The target was the chaperone modulatory protein CbpM from Desulfocapsaceae.

Target sequence: MKEKETGVVLDDNVSYDLKELCKVCKVKDDLVFDMINEGMLTPLGDSPKSWKFSATSIKKIQVAVRLQEDLGVNLPGAALALDLMEELEILRAKIGGERE

Starting minibinder: SDEDDEESPEDVVALVESPDSEEYRILAEAFKLPLEEQARVLKERFKEAGVSLEKIRRMRRALKFLAKASSPESRRRLRQRIRVLKEVLQ

Modelled complex:
């Protein structure tokens, strides 16, 4: 039942360190640092060596890179887009679940 | 007086959530072309794909909203693309 609602299940329990994240997303750590500074990513850990990122971080990076490449949107614009996507998803869940 | 200047969070989400849609791919591919070719290619491909003027208008509003949040460098590039879509709508 729960997997029917998503075509692909992302496991938020999976954690990546900074090197793994950059390798999977094919990005430099500069981008990851900038995204943290913009509040787009919130790793666990006190320093870059100890940072742990969830699988959700991969999706956020992929969206940010795609928006820059496809539309010319930089990180502040991508942050807005990601915030709006999350807010609408929450609203859609409330409308679909709460009345029923 | 320009209704296309309205902020529309819904239009932003519609644009960015559907990277596999035909209209998104047409837009992204055309934006990689030289600037002077973009409006002509977009007009042809949107017409061929049956993309309505209203959908094109919504995508343009989304880019306007994203441009307001963007840095000055990114905003200049986005404004060029917003102008291309204005030409497409004419």
């Amino acid at each position: 039942m729960k997997e029917k609602e998503t075509g692909v299940v992302l496991d938020d329990n999976v954690s990546y360190d900074l090197k793994e994240l950059c390798k999977v997303c094919k990005v430099k750590d500069d981008l990851v640092f900038d995204m943290i500074n913009e509040g787009m990513l919130t790793p666990l850990g006190d320093s870059p060596k100890s940072w742990k990122f969830s699988a959700t971080s991969i999706k956020k990076i992929q969206v940010a890179v795609r928006l820059q490449e496809d539309l010319g949107v930089n990180l502040p614009g991508a942050a807005l887009a990601l915030d709006l996507m999350e807010e609408l998803e929450i609203l859609r869940a409330k409308i679909g679940g709460e009345r029923e | 007086s320009d209704e296309d200047d309205e902020e529309s969070p819904e239009d932003v989400v519609a644009l960015v959530e559907s990277p596999d849609s035909e209209e998104y791919r047409i837009l992204a591919e055309a934006f990689k072309l030289p600037l002077e070719e973009q409006a002509r290619v977009l007009k042809e491909r949107f017409k061929e794909a049956g993309v309505s003027l209203e959908k094109i208008r919504r995508m343009r509003r989304a880019l306007k909203f994203l441009a307001k949040a963007s840095s000055p460098e990114s905003r200049r590039r986005l404004r060029q693309r917003i102008r291309v879509l204005k030409e497409v709508l004419q």

Every structure and effect reported here came from computational prediction, not measurement.

## Mutant 1

The predicted affinity of the Pro19Met + Arg81Lys mutant came out ahead of the starting design's. Binder loop residue Pro19 had rested against target Arg66 alone, whereas methionine also reached target Val63 and Leu67 and made a backbone hydrogen bond to Arg66. Neighbouring binder Asp20 gained a salt bridge to the same arginine.

Arg81Lys traded a hydrogen bond to the backbone of target Leu71 for simple packing, and binder Leu15 and Val16 lost some contacts. The better-anchored loop probably outweighed these losses, although neither edit was tested alone. This mutant became the incumbent.

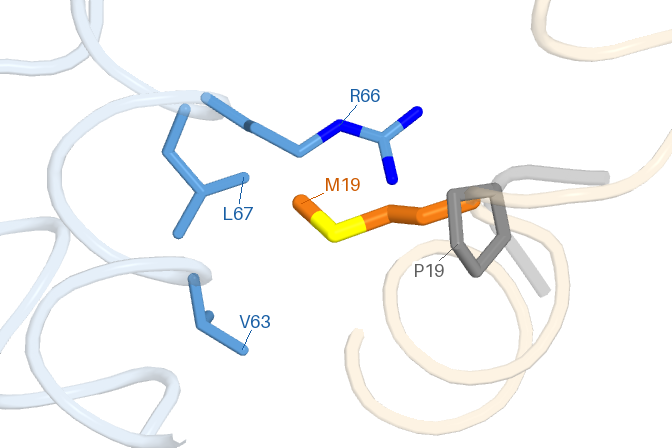
Pro19Met, with the old side chain in gray, the new one in orange, and target Val63, Arg66 and Leu67 in blue. Dashes in these pictures mark polar contacts in a single prediction; the description keeps to bonds found in a majority of the models.

## Mutant 2

Had Val12Ile + Val16Ala been adopted, the target was predicted to be held far more weakly. In the binder's first helix, Val12 had lain against target Ala81 and Leu84, and Val16 against target Val63 and Met85. The mutant could not be placed reliably on the target. Enlarging one valine while shrinking the other may have spoiled a close hydrophobic fit.

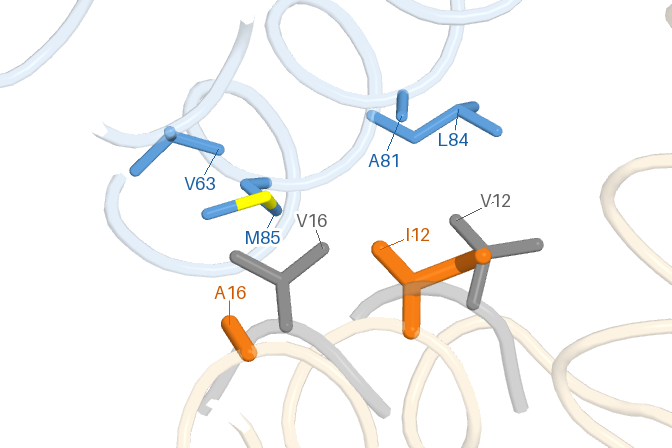
Val12Ile + Val16Ala beside target Val63, Ala81, Leu84 and Met85.

## Mutant 3

Following Pro9Tyr + Glu17His + Met19Ile + Phe31Gln, computed affinity fell far below the incumbent's, and no dependable complex emerged. Binder Pro9 had touched target Leu84, Glu17 had formed a salt bridge with target Arg92, Met19 had covered the patch around target Arg66, and Phe31 had met target Leu71. With all of these altered together, the loss could not be assigned to any one edit.

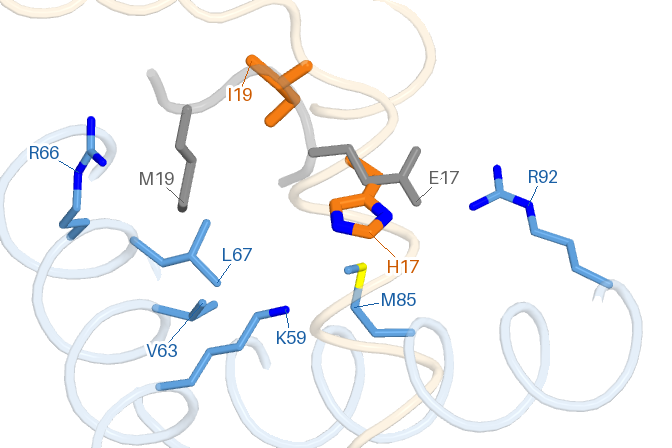
Met19Ile and Glu17His, laid onto the incumbent's pose, near target Val63, Arg66, Leu67, Met85 and Arg92.

## Mutant 4

With Met19Ser + Leu66Ser in place, modelled binding was far weaker than the incumbent's. Binder Met19 had spanned target Val63, Arg66 and Leu67, while binder Leu66 had only grazed target Val73, Gly77 and Ala81. The new arrangement was uncertain, but small, polar serines probably could not replace the lost hydrophobic surface.

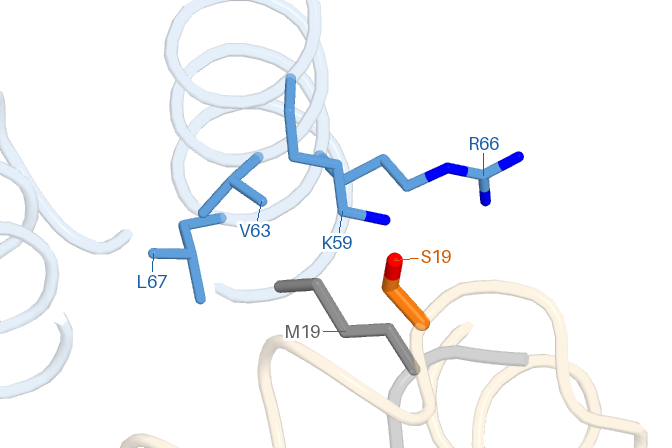
Met19Ser near target Lys59, Val63, Arg66 and Leu67.

## Mutant 5

Relative to the incumbent, Ser74Asn + Leu78Phe weakened the predicted association. In the binder's fifth helix, the new asparagine still touched target Asn74 but lacked serine's hydrogen bond to the backbone of target Gly72. Phenylalanine kept leucine's contact with target Val73 and added Gly72, while binder Leu63 lost its packing against target Leu71. The extra bulk apparently did not repay the loss of a short hydroxyl side chain suited to this target loop.

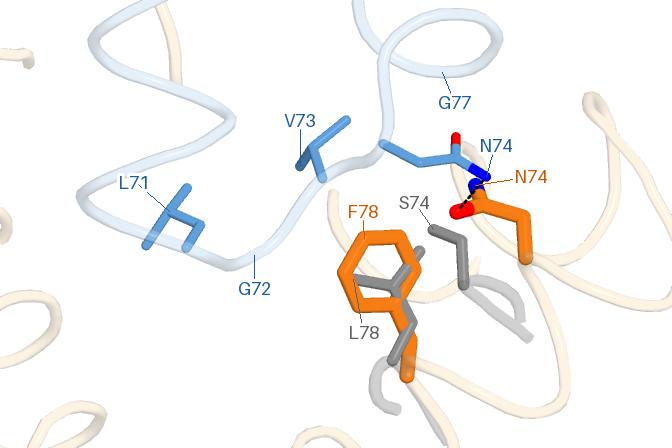
Ser74Asn + Leu78Phe near target Gly72, Val73 and Asn74, with the old binder laid onto the new pose.

## Mutant 6

Predicted binding improved after Ala28Val + Arg77Ile. Binder Val28 sat against target Asp70, as alanine had. Binder Arg77 had made no lasting contact, and isoleucine there just brushed target Leu71 and Gly72. Meanwhile, binder Glu10 lost contact with target Leu88, and Met19 with target Val63. Added nonpolar surface may have helped, but the contacts offered no clear explanation. Both edits were carried forward.

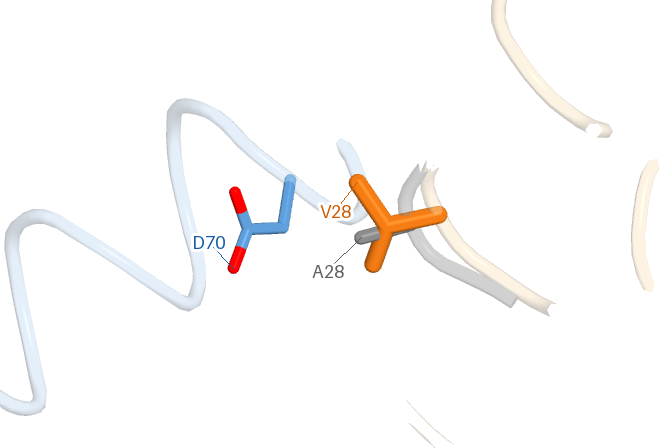
Ala28Val beside target Asp70.

## Mutant 7

Set against the incumbent, Leu15Phe + Val28Arg + Leu66Trp + Ser70Gly came out far behind in expected affinity, with no trustworthy binding arrangement. Binder Val28 had leaned on target Asp70, and the other three had lightly touched the target between Leu71 and Ala81. Three larger side chains may have crowded the interface, and glycine may have loosened the binder's loop.

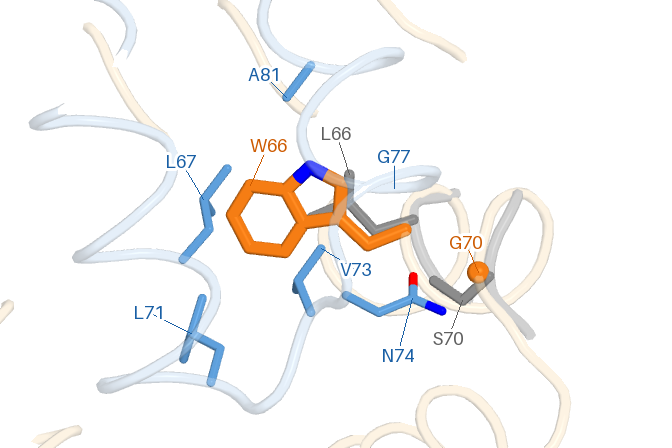
Leu66Trp and Ser70Gly, laid onto the incumbent's pose, near target Val73, Asn74, Gly77 and Ala81.

## Mutant 8

Adopting Val16Arg + Leu63Phe was predicted to loosen the hold on the target greatly. Binder Val16 had nestled against target Val63 and Met85, and binder Leu63 against target Leu71. The mutant's contacts could not be established. A long, charged arginine seemed a poor match for valine's hydrophobic site, though the phenylalanine may also have contributed.

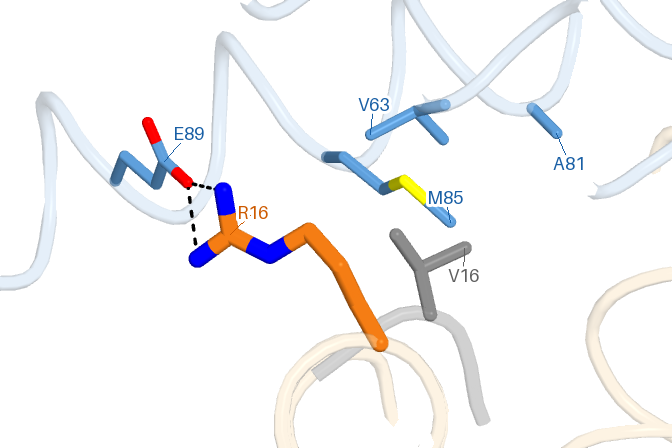
Val16Arg near target Val63, Ala81, Met85 and Glu89.

## Mutant 9

Following Glu6Val + Lys55Val + Phe65Ile + Arg83Glu, computed affinity increased over the incumbent's. Binder positions 6, 55 and 83 had no persistent target contact before or after. Binder Phe65 had pressed against target Leu80 and Leu84, whereas isoleucine only skimmed Leu80, and binder Leu63 eased away from target Leu71. These contacts did not explain the gain, which may have arisen within the binder itself. All four edits joined the incumbent.

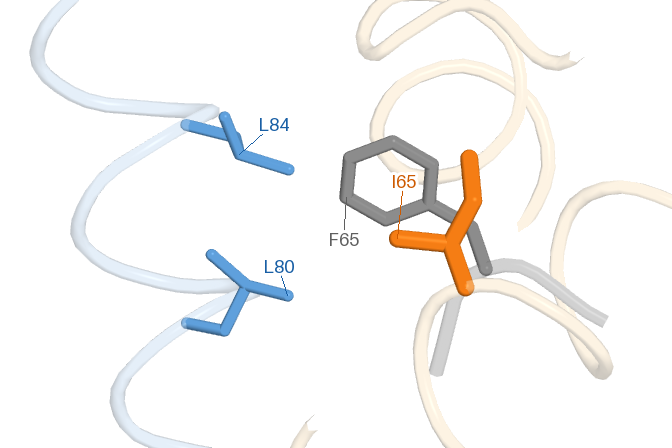
Phe65Ile beside target Leu80 and Leu84.

## Mutant 10

With Met19Tyr + Leu63Val + Leu66Tyr + Ser70Asn in place, predicted binding was far weaker than the incumbent's, and the binder's placement was unresolved. Binder Met19 had engaged target Arg66 and Leu67, and binder Leu66 had rested on target Val73, while the other two made only glancing contacts. Bulky tyrosines with polar tips may have fitted poorly, but no edit was isolated.

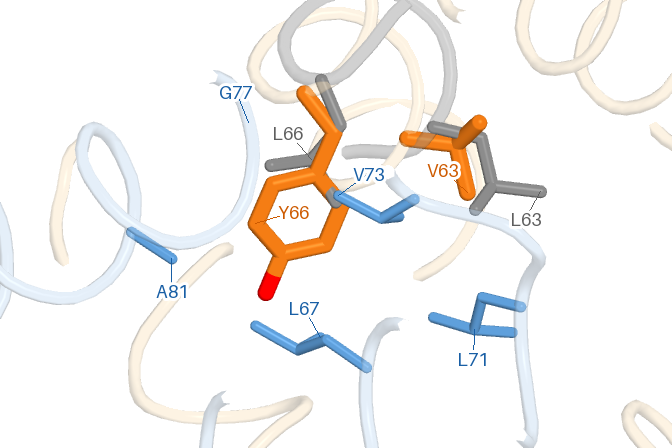
Leu66Tyr and Leu63Val near target Leu67, Leu71, Val73, Gly77 and Ala81.

## Mutant 11

Relative to the incumbent, Val13Ile + Leu66Pro greatly weakened the modelled association, leaving no credible complex. Binder Val13 had fitted against target Leu84, Met85 and Leu88. Proline lacks the backbone hydrogen bond donor that a helix needs, so it may have distorted the binder's fourth helix where Leu66 had met target Val73. Crowding by the isoleucine was also possible.

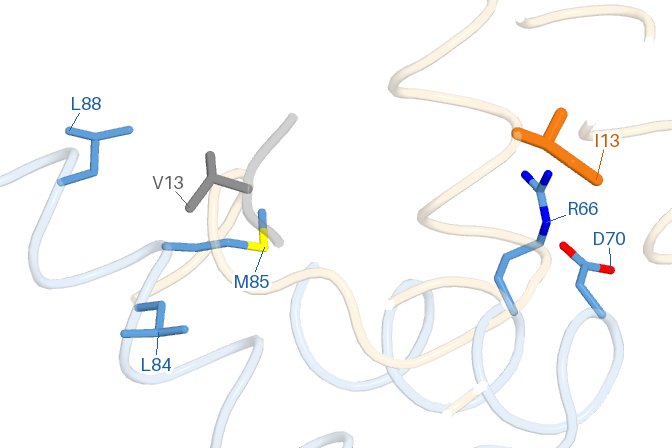
Val13Ile, laid onto the incumbent's pose, with target Leu84, Met85 and Leu88.

## Mutant 12

Expected binding deteriorated sharply after Val28Tyr + Leu78Tyr. Binder Val28 had contacted target Asp70, and binder Leu78 had lain across target Leu71 and Val73. The tyrosines could not be located with confidence, but the result agreed with mutants 5 and 7 in suggesting limited room at these positions.

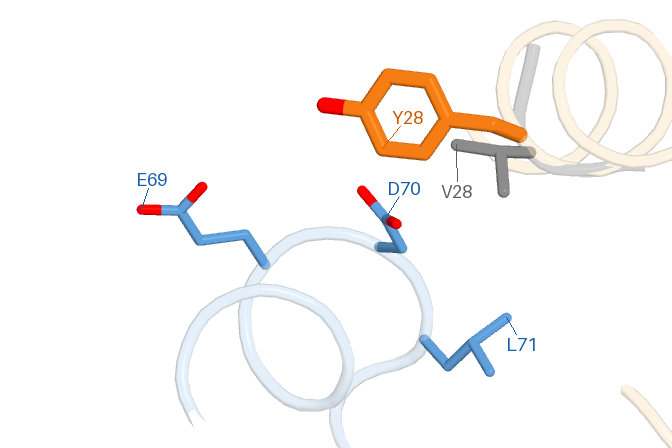
Val28Tyr, laid onto the incumbent's pose, near target Glu69, Asp70 and Leu71.

## Mutant 13

The predicted affinity of Glu17Arg + Phe31Ala came out about even with the incumbent's. Reversing the charge at binder position 17 replaced the salt bridge to target Arg92 with one to target Glu89, while leaving the new arginine near Arg92's like charge. Alanine lost Phe31's contact with target Leu71, and binder Leu66 lost its packing against target Val73. The substitute bridge may have compensated, and the ring appeared dispensable in this setting. The incumbent stayed.

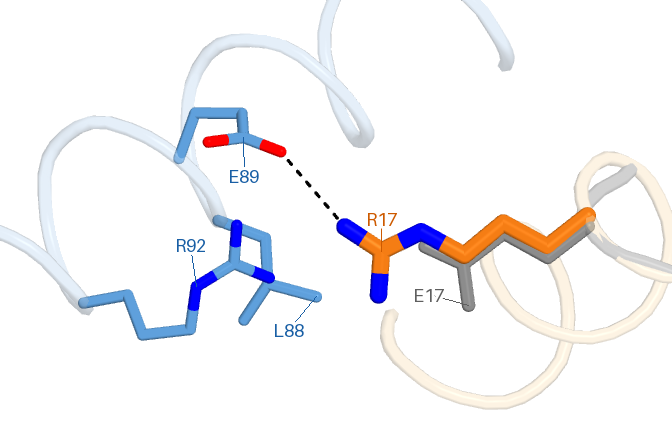
Glu17Arg near target Leu88, Glu89 and Arg92.

## Mutant 14

Had Ser8Thr + Ile65Lys been adopted, the target was expected to be held about equally tightly. Binder position 8 remained free of stable contacts. Lysine at 65 grazed target Leu80, as isoleucine had, and also Leu84, while binder Leu63 settled back against target Leu71. Position 65 was probably peripheral enough to accept a charge. Neither edit was kept.

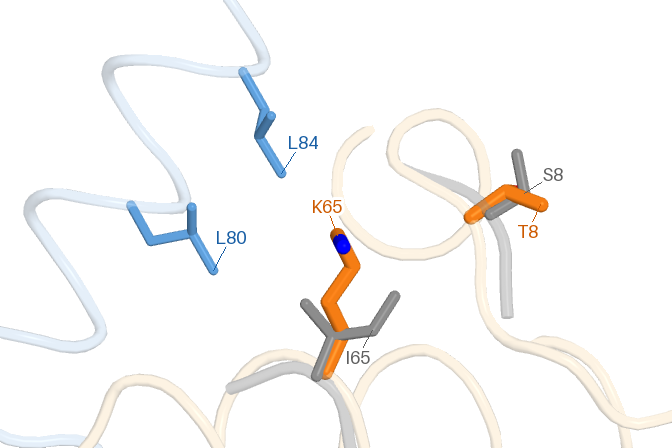
Ser8Thr + Ile65Lys with target Leu80 and Leu84.

## Mutant 15

Following Glu48Lys + Val55Lys + Leu66Ile + Gln80Glu, computed affinity was roughly maintained. Only binder position 66 touched the target, where isoleucine kept leucine's contact with target Val73 and added Gly77. Serine, tryptophan, tyrosine and proline there had all accompanied large losses, suggesting a preference for a medium aliphatic side chain. Restoring binder Lys55 carried no evident cost in this combination. The incumbent was retained.

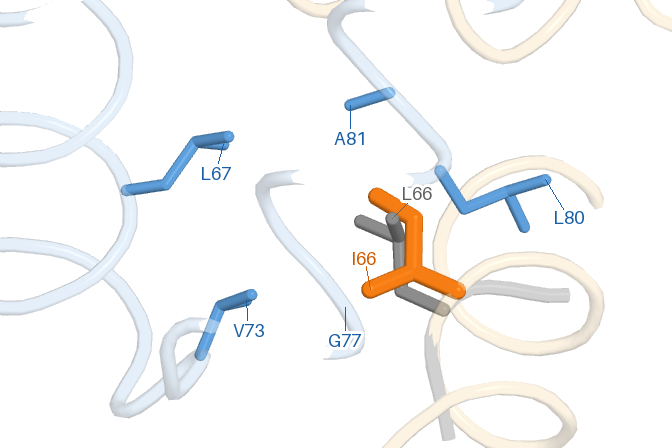
Leu66Ile near target Leu67, Val73, Gly77, Leu80 and Ala81.

## Mutant 16

With Val13Met + Tyr24Gln in place, modelled binding was far weaker than the incumbent's, and no reliable geometry was found. Binder Tyr24 had both lain against and hydrogen bonded to target Asp70, and glutamine may have lacked the necessary flat surface. Alternatively, methionine may have overfilled binder Val13's site among target Leu84, Met85 and Leu88.

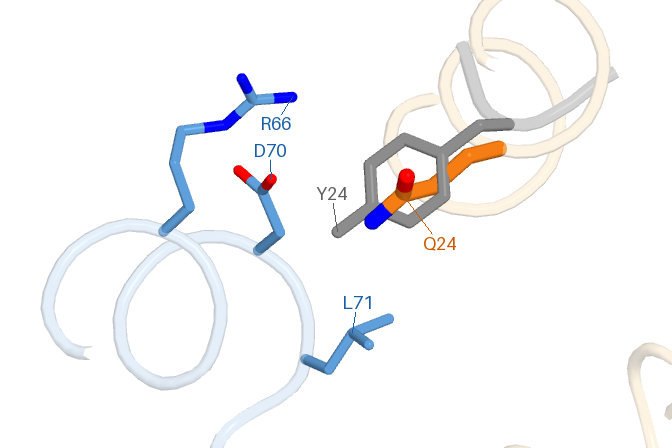
Tyr24Gln, laid onto the incumbent's pose, near target Arg66, Asp70 and Leu71.

## Mutant 17

Relative to the incumbent, Met19Phe + Tyr24Phe left the predicted association essentially unaltered. Binder Phe19 preserved methionine's backbone hydrogen bond and its contacts with target Arg66 and Leu67, and added target Val63. Binder Phe24 lost the hydrogen bond to target Asp70 but stayed against it and, like binder Leu63, gained contact with target Leu71. The ring therefore seemed more important than the hydroxyl, though the two edits could have offset each other. Neither was carried forward.

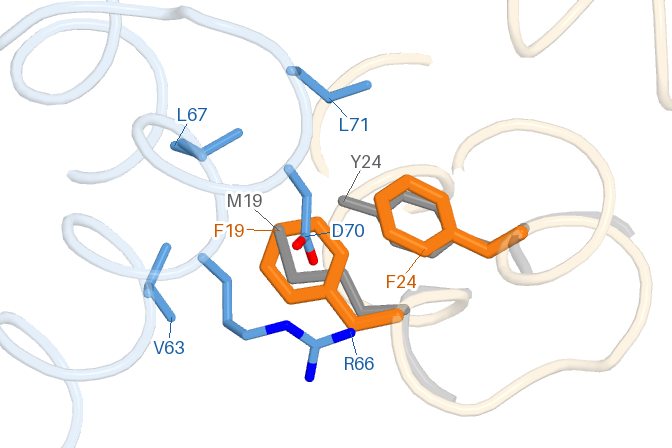
Met19Phe + Tyr24Phe beside target Val63, Arg66, Leu67, Asp70 and Leu71.

## Mutant 18

Predicted binding deteriorated greatly after Val16Asn + Glu17Asp. Binder Asn16 still touched target Val63 and Met85, but placed a polar amide against these nonpolar residues. Binder Asp17, one carbon shorter than glutamate, lost the salt bridge to target Arg92 and found no other steady partner. Either change could have been costly.

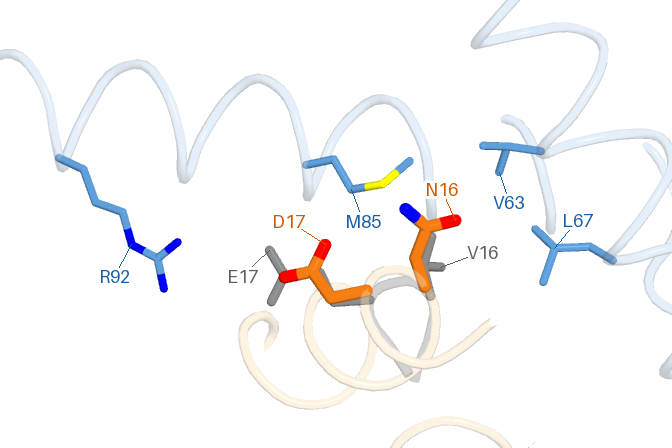
Val16Asn + Glu17Asp near target Val63, Leu67, Met85 and Arg92.

## Final design

The best design was mutant 9, with predicted binding far better than the starting design's. It carried Glu6Val + Pro19Met + Ala28Val + Lys55Val + Phe65Ile + Arg77Ile + Arg81Lys + Arg83Glu.

Final sequence: SDEDDVESPEDVVALVESMDSEEYRILVEAFKLPLEEQARVLKERFKEAGVSLEVIRRMRRALKILAKASSPESRRILRQKIEVLKEVLQ

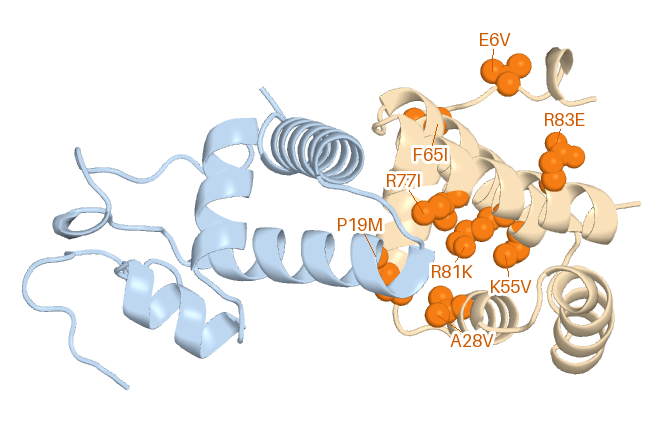
The final complex, with the target in pale blue, the binder in pale orange and side chains changed from the start as orange spheres.

## What the predictions favored

Because edits always came in groups, preferences at single positions remained inferences. The predictions favored compact valines at binder positions 12, 13 and 16, facing the hydrophobic surface of target Val63, Ala81, Leu84, Met85 and Leu88. Beside them, position 17 suited a charged side chain long enough to reach target Arg92 or Glu89.

Around target Arg66, Leu67 and Asp70, they favored a binder with methionine or phenylalanine at 19, a salt-bridging Asp20, an aromatic ring at 24 and a small residue such as valine at 28. The target's stretch from Leu71 to Asn74 was best met by leucine or isoleucine at binder position 66, leucine at 78 and a hydrogen-bonding serine at 74. Binder positions 31 and 65 were more forgiving.

The predictions argued against resizing the first helix's contact valines, placing a polar or charged residue at 16, adding bulk at 28 or 78, and putting serine, proline or a large aromatic residue at 66.